# A minibinder for methylglyoxal synthase

The binder covers a patch of helices and adjoining loops on Streptomyces methylglyoxal synthase, where leucines and alanines lie among histidines and charged side chains. It is a 69-residue minibinder that meets this surface with two helices.

Target: MRVALVAQNGKKEALRAWATKHEAKLAGHDLVATGGTAQVLTECGLTARALASGPLGGDLHVAHLVATGEVDICIFLRDPAVHPAHEADVSALVRLALVHDVPLAQNESTANAVLTALL

Starting binder: SEEEEEEEEEEILDRLINFILRLAEYVEEHPEDEEGRKKVLKIIEMAKSLYRRFLDYMIERRARRRARQ

The two are predicted to dock like this:
Amino acid sequence: MRVALVAQNGKKEALRAWATKHEAKLAGHDLVATGGTAQVLTECGLTARALASGPLGGDLHVAHLVATGEVDICIFLRDPAVHPAHEADVSALVRLALVHDVPLAQNESTANAVLTALL
Amino acid sequence: SEEEEEEEEEEILDRLINFILRLAEYVEEHPEDEEGRKKVLKIIEMAKSLYRRFLDYMIERRARRRARQ
Repeated sequence: MRVALVAQNGKKEALRAWATKHEAKLAGHDLVATGGTAQVLTECGLTARALASGPLGGDLHVAHLVATGEVDICIFLRDPAVHPAHEADVSALVRLALVHDVPLAQNESTANAVLTALL
Repeated sequence: SEEEEEEEEEEILDRLINFILRLAEYVEEHPEDEEGRKKVLKIIEMAKSLYRRFLDYMIERRARRRARQ
């Protein structure tokens, strides 16, 4: 499956722990990630296609990949401390995931459920 | 046709995202060009806003068509 992964800044260490724990399952899939998240995944021993950083357009690029059918599952770990200025791109992602019926996990508990059921 | 309209709309979004991505490359590749980066970042935000506004238009228009069926 093609899996998009994004962790906003305060969630990057949570993603690191999660990806390390589930490395074997994740390694069997095609991973795409925003710049900082792709680096975390690489440090966990995974290979991921690196997009631009989230604020620079990477988040909207993930939303676009959802819209074009190039992503099957999106894991987007949101940081509650992220400034409202970055919420518009995430809102677009959420709407596109709804429109295209793409599984979207916005926290670790949902990511665990998606991983268990679909990966 | 409806399919032609949807294809044209998707092409517009694709062109916008590719435009944004080329601008993002400039910002990342030129950390020393403080003035150029500021201008390009402003253009990125304008293009992202246009993408989101066009997306809203598409979703609402397609929803209205379904409600009439």

Every structure and outcome here comes from computation, and no binding has been measured. Each trial makes its substitutions in the running best, initially the starting binder.

## Trial 1: D14E and L55F

Is this variant predicted to bind less well than the running best? Yes, less well. On the first helix, E14 keeps the hydrogen bond to target H64. On the second, F55 still meets target L96 but loses the leucine's contact with A92. Either substitution could be responsible, and neither is kept.

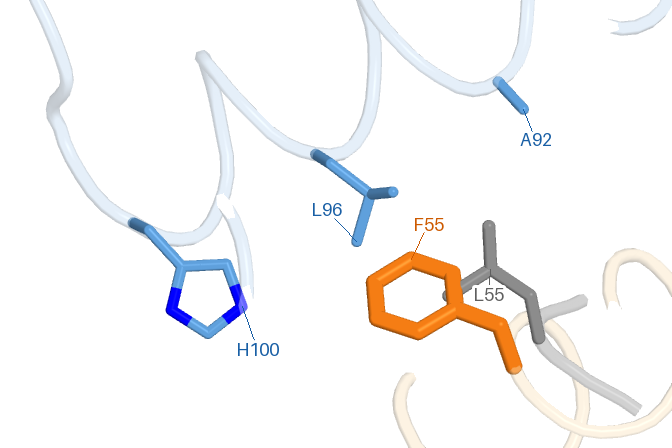
L55F beside target A92, L96 and H100, with the old side chain gray, the new one orange and target residues blue. In every panel, a dashed line is a polar contact in that particular model; a bond that most other predictions lack is treated as absent in the text.

## Trial 2: L55I

Does L55I enhance predicted binding? Yes, and it joins the running best. Isoleucine rests against target L96 and also gives up A92, so that contact appears dispensable. Its branched shape may fit better, though the contacts alone do not explain the gain.

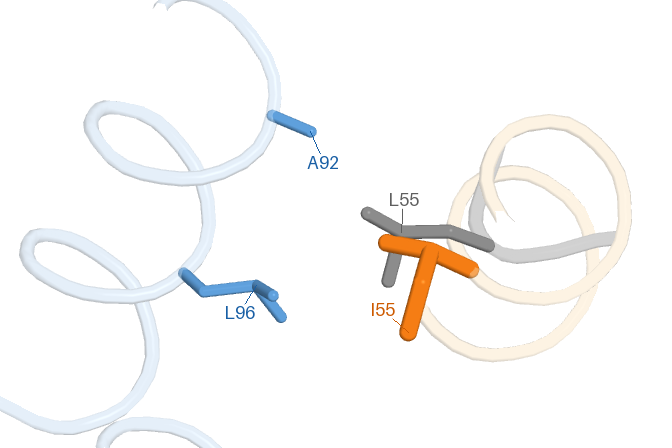
L55I with target A92 and L96.

## Trial 3: K48R and R52N

Do these substitutions leave modelled binding better or worse? Far worse. On the second helix, R48 preserves the lysine's hydrogen bond to the target's P55 backbone, its contact with L60 and its salt bridge to D89. N52 trades a salt bridge to target D89 for a hydrogen bond and loses A92, making it the likelier cause.

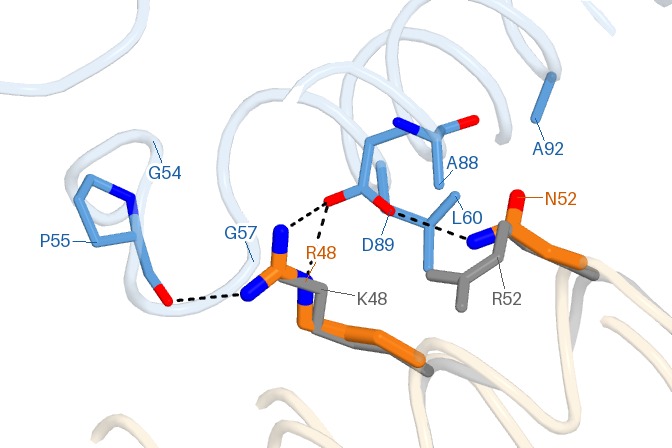
K48R and R52N near target P55, L60, A88, D89 and A92.

## Trial 4: L21M and Y51D

What does this pair do to predicted affinity? It lowers it sharply, leaving no reliable placement for the binder. In the running best, L21 lies against target H61, while Y51 covers target L60 and H64 and hydrogen-bonds to the latter. A short, charged aspartate probably cannot replace that ring, though methionine may contribute to the loss.

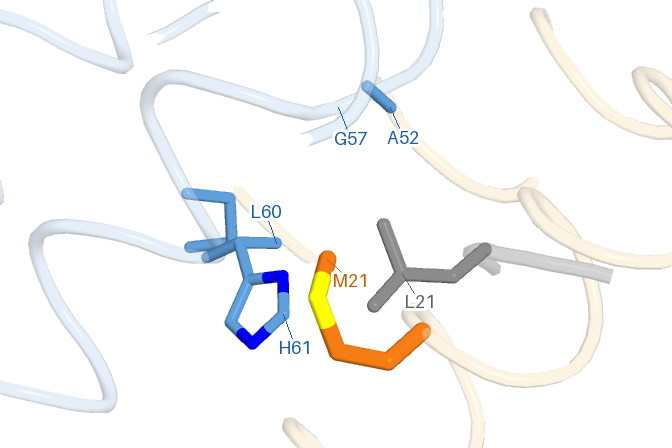
L21M with target A52, G57, L60 and H61.

## Trial 5: D14E and I59W

Which is predicted to bind more tightly, this variant or the running best? The running best. E14 retains its hydrogen bond to target H64 but approaches the like charge of target E70. W59 keeps target V99 and exchanges R95 for L96 and H100. Repulsion or the ring's bulk could account for the decline.

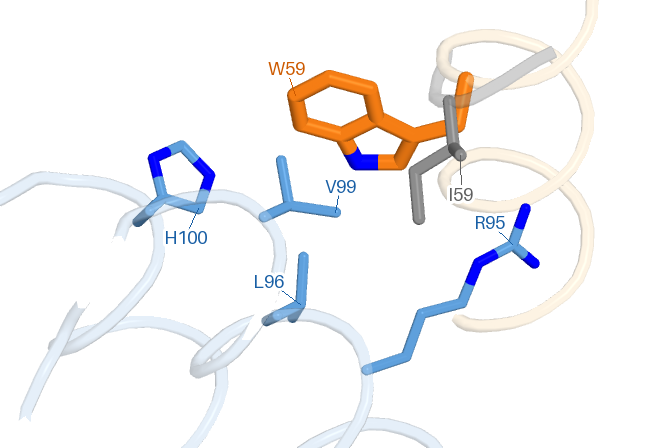
I59W with target R95, L96, V99 and H100.

## Trial 6: L21F and K48S

Does this variant bind less well in the model? Yes. F21 leans on target H61 as leucine does, but S48 only grazes target L60 and D89, losing the salt bridge and the hydrogen bond to the P55 backbone. Serine's short, uncharged side chain is the more plausible cause.

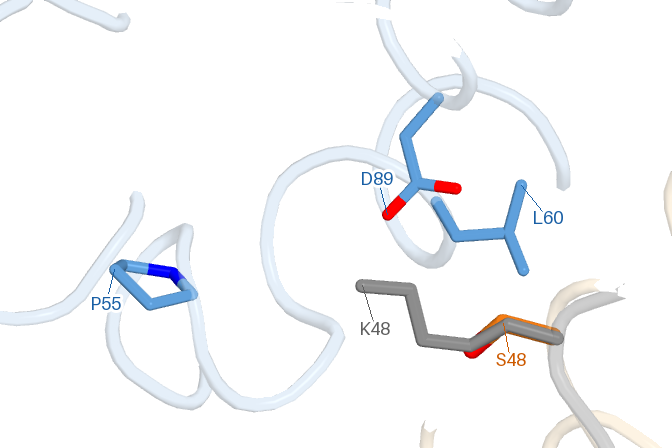
K48S with target P55, L60 and D89.

## Trial 7: E28W and D56Q

Is predicted binding enhanced by this pair? No, it is diminished, and the binder sits differently. Binder E28 touches the target's loop at L56 and hydrogen-bonds to the S53 backbone; W28 loses that bond and spreads across target L56, L60, H61 and H64. Binder Q56 loses the salt bridge to target R95. With the pose changed, neither effect can be judged separately.

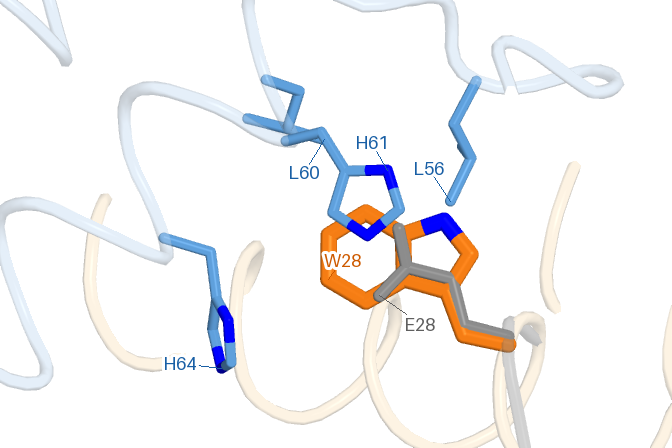
E28W with target L56, L60, H61 and H64, the old binder overlaid on the new pose.

## Trial 8: R52V

Does R52V leave predicted binding better or worse? Worse. Valine still touches target A88 but loses A92 and the salt bridge to D89. This site appears to favor arginine's combination of reach and positive charge.

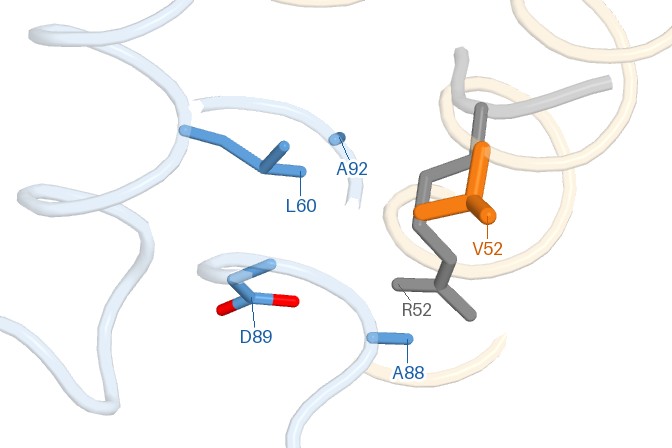
R52V with target L60, A88, D89 and A92.

## Trial 9: D14I and I55T

What happens to computed affinity with this pair? It falls steeply, and the model cannot place the binder with confidence. Isoleucine cannot make D14's hydrogen bond to target H64, and threonine offers target L96 a smaller, more polar partner. Either mismatch could matter.

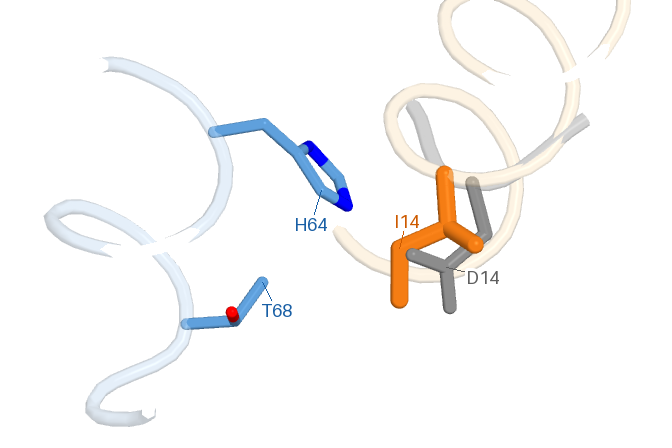
D14I near target H64 and T68, the variant overlaid on the earlier design's pose.

## Trial 10: I20V and L21S

Which binds more tightly in the model, this variant or the running best? The variant, so both substitutions carry forward. S21 hydrogen-bonds to target H61, where leucine offers only nonpolar contact. V20 still brushes target L56 and G57 but no longer L60. The hydroxyl plausibly suits the histidine, although valine may share the credit.

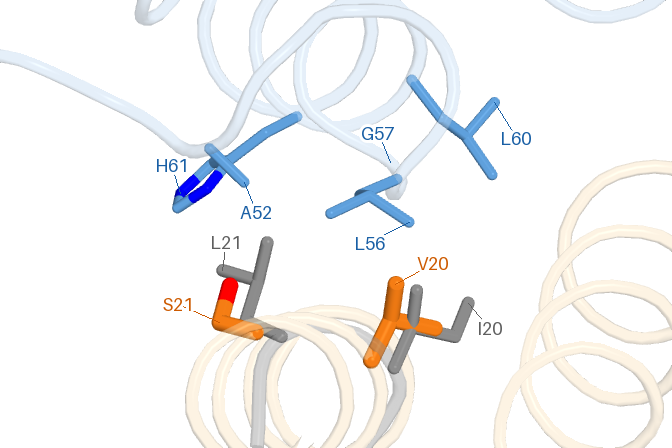
L21S and I20V with target A52, L56, G57, L60 and H61.

## Trial 11: K48R and I59L

Is this variant predicted to bind less well? No, about as well, so the running best stands. R48 keeps the lysine's contacts and adds target G57, while L59 meets target R95 and V99 just as isoleucine does. Preserving charge at one position and nonpolar bulk at the other seems sufficient.

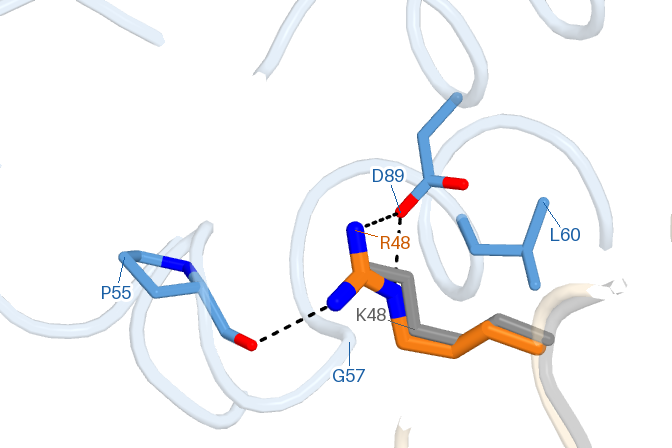
K48R with target P55, G57, L60 and D89.

## Trial 12: D56E

Does D56E enhance modelled binding? No, it is essentially unaltered, and aspartate stays. The longer glutamate only skims target R95, losing the salt bridge. That bridge therefore seems dispensable, at least while a negative charge remains nearby.

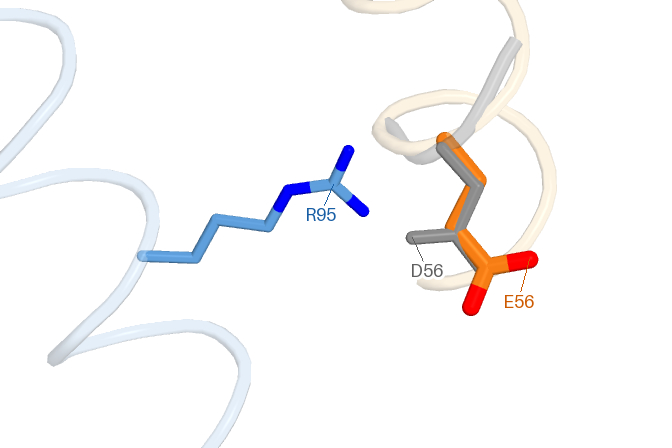
D56E with target R95.

## Trial 13: A24L and D56L

Is predicted binding better or worse with this pair? Much worse, with no dependable pose. Binder A24, on the first helix, sits against target L56, where a leucine may be too large. The other substitution removes the charge facing target R95. Crowding, lost attraction or both could be at work.

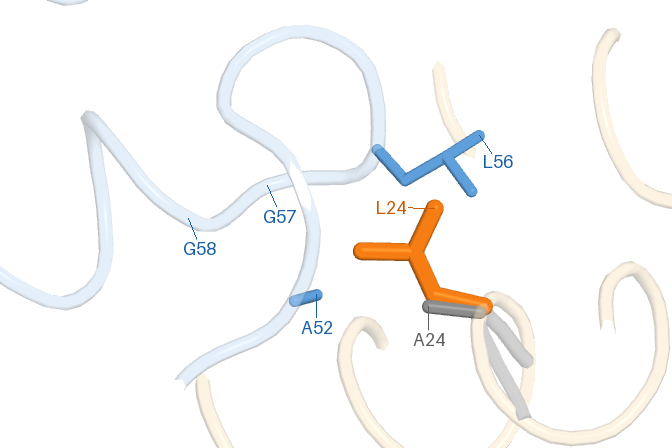
A24L near target A52, L56, G57 and G58, the variant overlaid on the earlier design's pose.

## Trial 14: R52N

What does R52N alone do to predicted affinity? It lowers it greatly. The salt bridge disappears, and asparagine makes only glancing contact with target L60, A88, D89 and A92. This points to R52N as the main problem in trial 3. Asparagine may cost more than valine because it also offers little nonpolar surface.

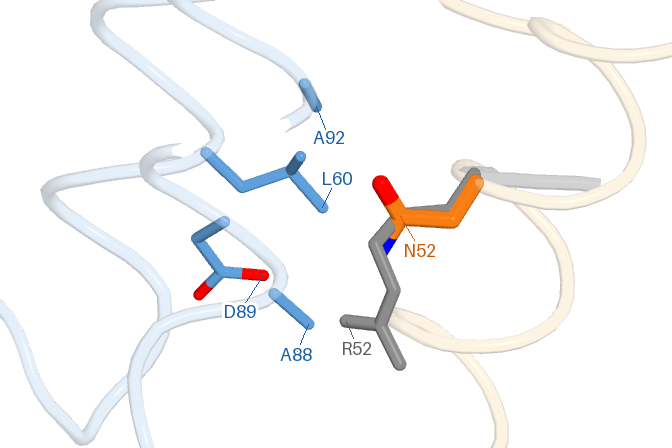
R52N with target L60, A88, D89 and A92.

## Trial 15: E10F and R62K

Which is expected to bind more tightly, this variant or the running best? The variant, which becomes the running best. On the first helix, E10 only brushes target H64 and A67, whereas F10 settles against A67 and T68. Binder K62 grazes target V99, where arginine has no lasting contact. The ring's added packing probably helps most, though it is not tested alone. The gain comes despite binder D14 now lying near the like-charged target E70.

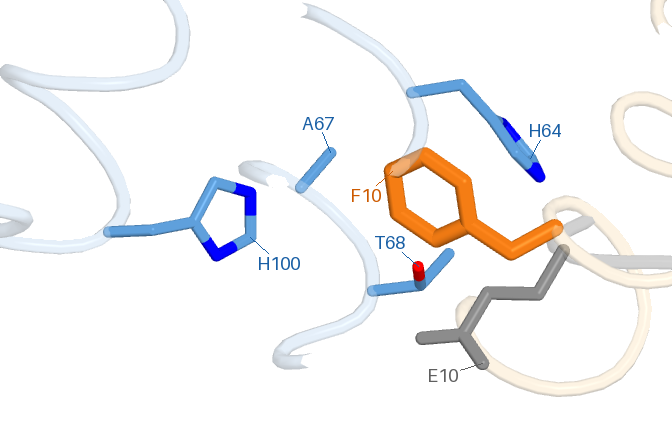
E10F with target H64, A67, T68 and H100.

## Trial 16: S21N and E45L

Does this variant bind less well in the model? Yes, less well. N21 retains the hydrogen bond to target H61. On the second helix, L45 loses glutamate's faint contact with target P55, while binder K48 gains packing against target D89. These small shifts do not clearly explain the decline.

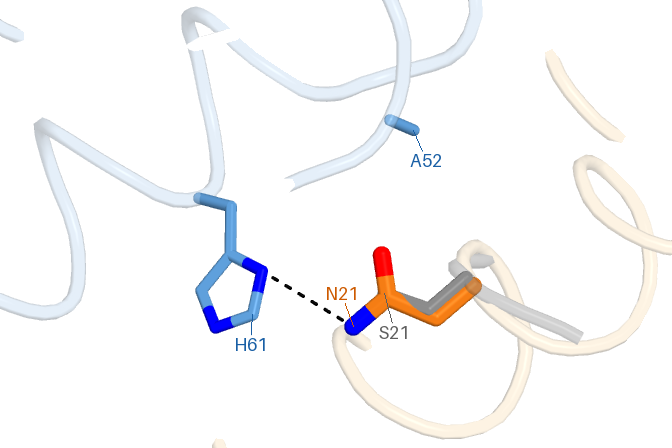
S21N with target A52 and H61.

## Trial 17: E45F and Y51L

Is predicted binding enhanced by this pair? No, it is greatly diminished, and the binder has no trustworthy placement. Binder E45 only skims target P55, whereas Y51 lies against target L60 and H64. Leucine lacks both the ring and the hydroxyl that bonds to H64. As in trial 4, losing tyrosine is the likelier cause, but another substitution accompanies it.

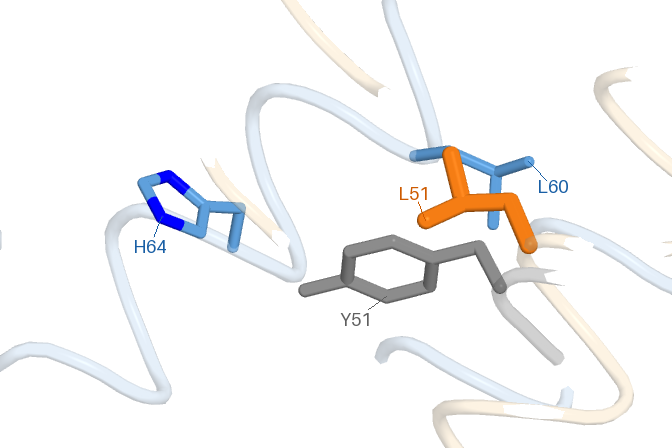
Y51L with target L60 and H64.

## What this target wants from a binder

The best design overall is that of trial 15, carrying E10F, I20V, L21S, L55I and R62K. It is predicted to bind far better than the starting binder, with a confidently modelled interface.

Final binder: SEEEEEEEEFEILDRLINFVSRLAEYVEEHPEDEEGRKKVLKIIEMAKSLYRRFIDYMIERKARRRARQ

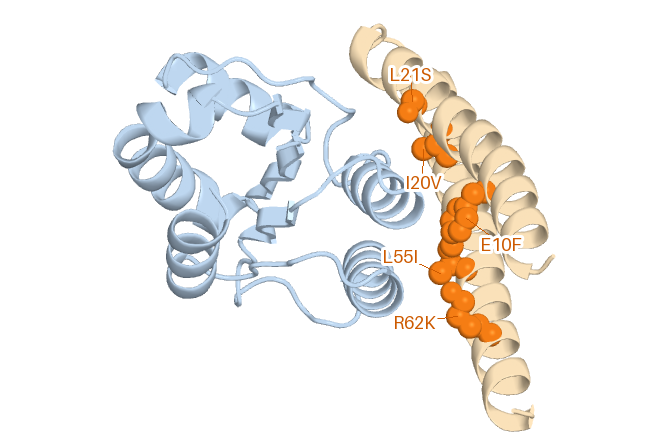
The final complex, with the target pale blue, the binder pale orange and side chains that differ from the start as orange spheres.

The predictions favor long, positive side chains facing target D89: arginine at binder position 52, and lysine or arginine at 48. They also favor keeping binder Y51 against target L60 and H64, and D14 bonded to H64, although both are only ever replaced alongside another residue.

Nonpolar contacts surround these. Isoleucine is preferred to leucine at binder position 55, against target L96, while either appears to serve at 59, against R95 and V99. Binder I17 covers target L60, H61 and H64, and binder A24, V27, E28 and I44 gather around target L56. On evidence from paired substitutions, the model also favors a small hydrogen-bonding serine at 21 for target H61, and phenylalanine at 10 for target A67 and T68. Either acidic residue serves at binder position 56.

The clearest thing to avoid, by these predictions, is a short, neutral side chain at binder position 52. Less certainly, they disfavor shortening 48, replacing Y51 or D14, making 55 polar, removing the charge at 56, and adding bulk at 24, 28, 55 or 59.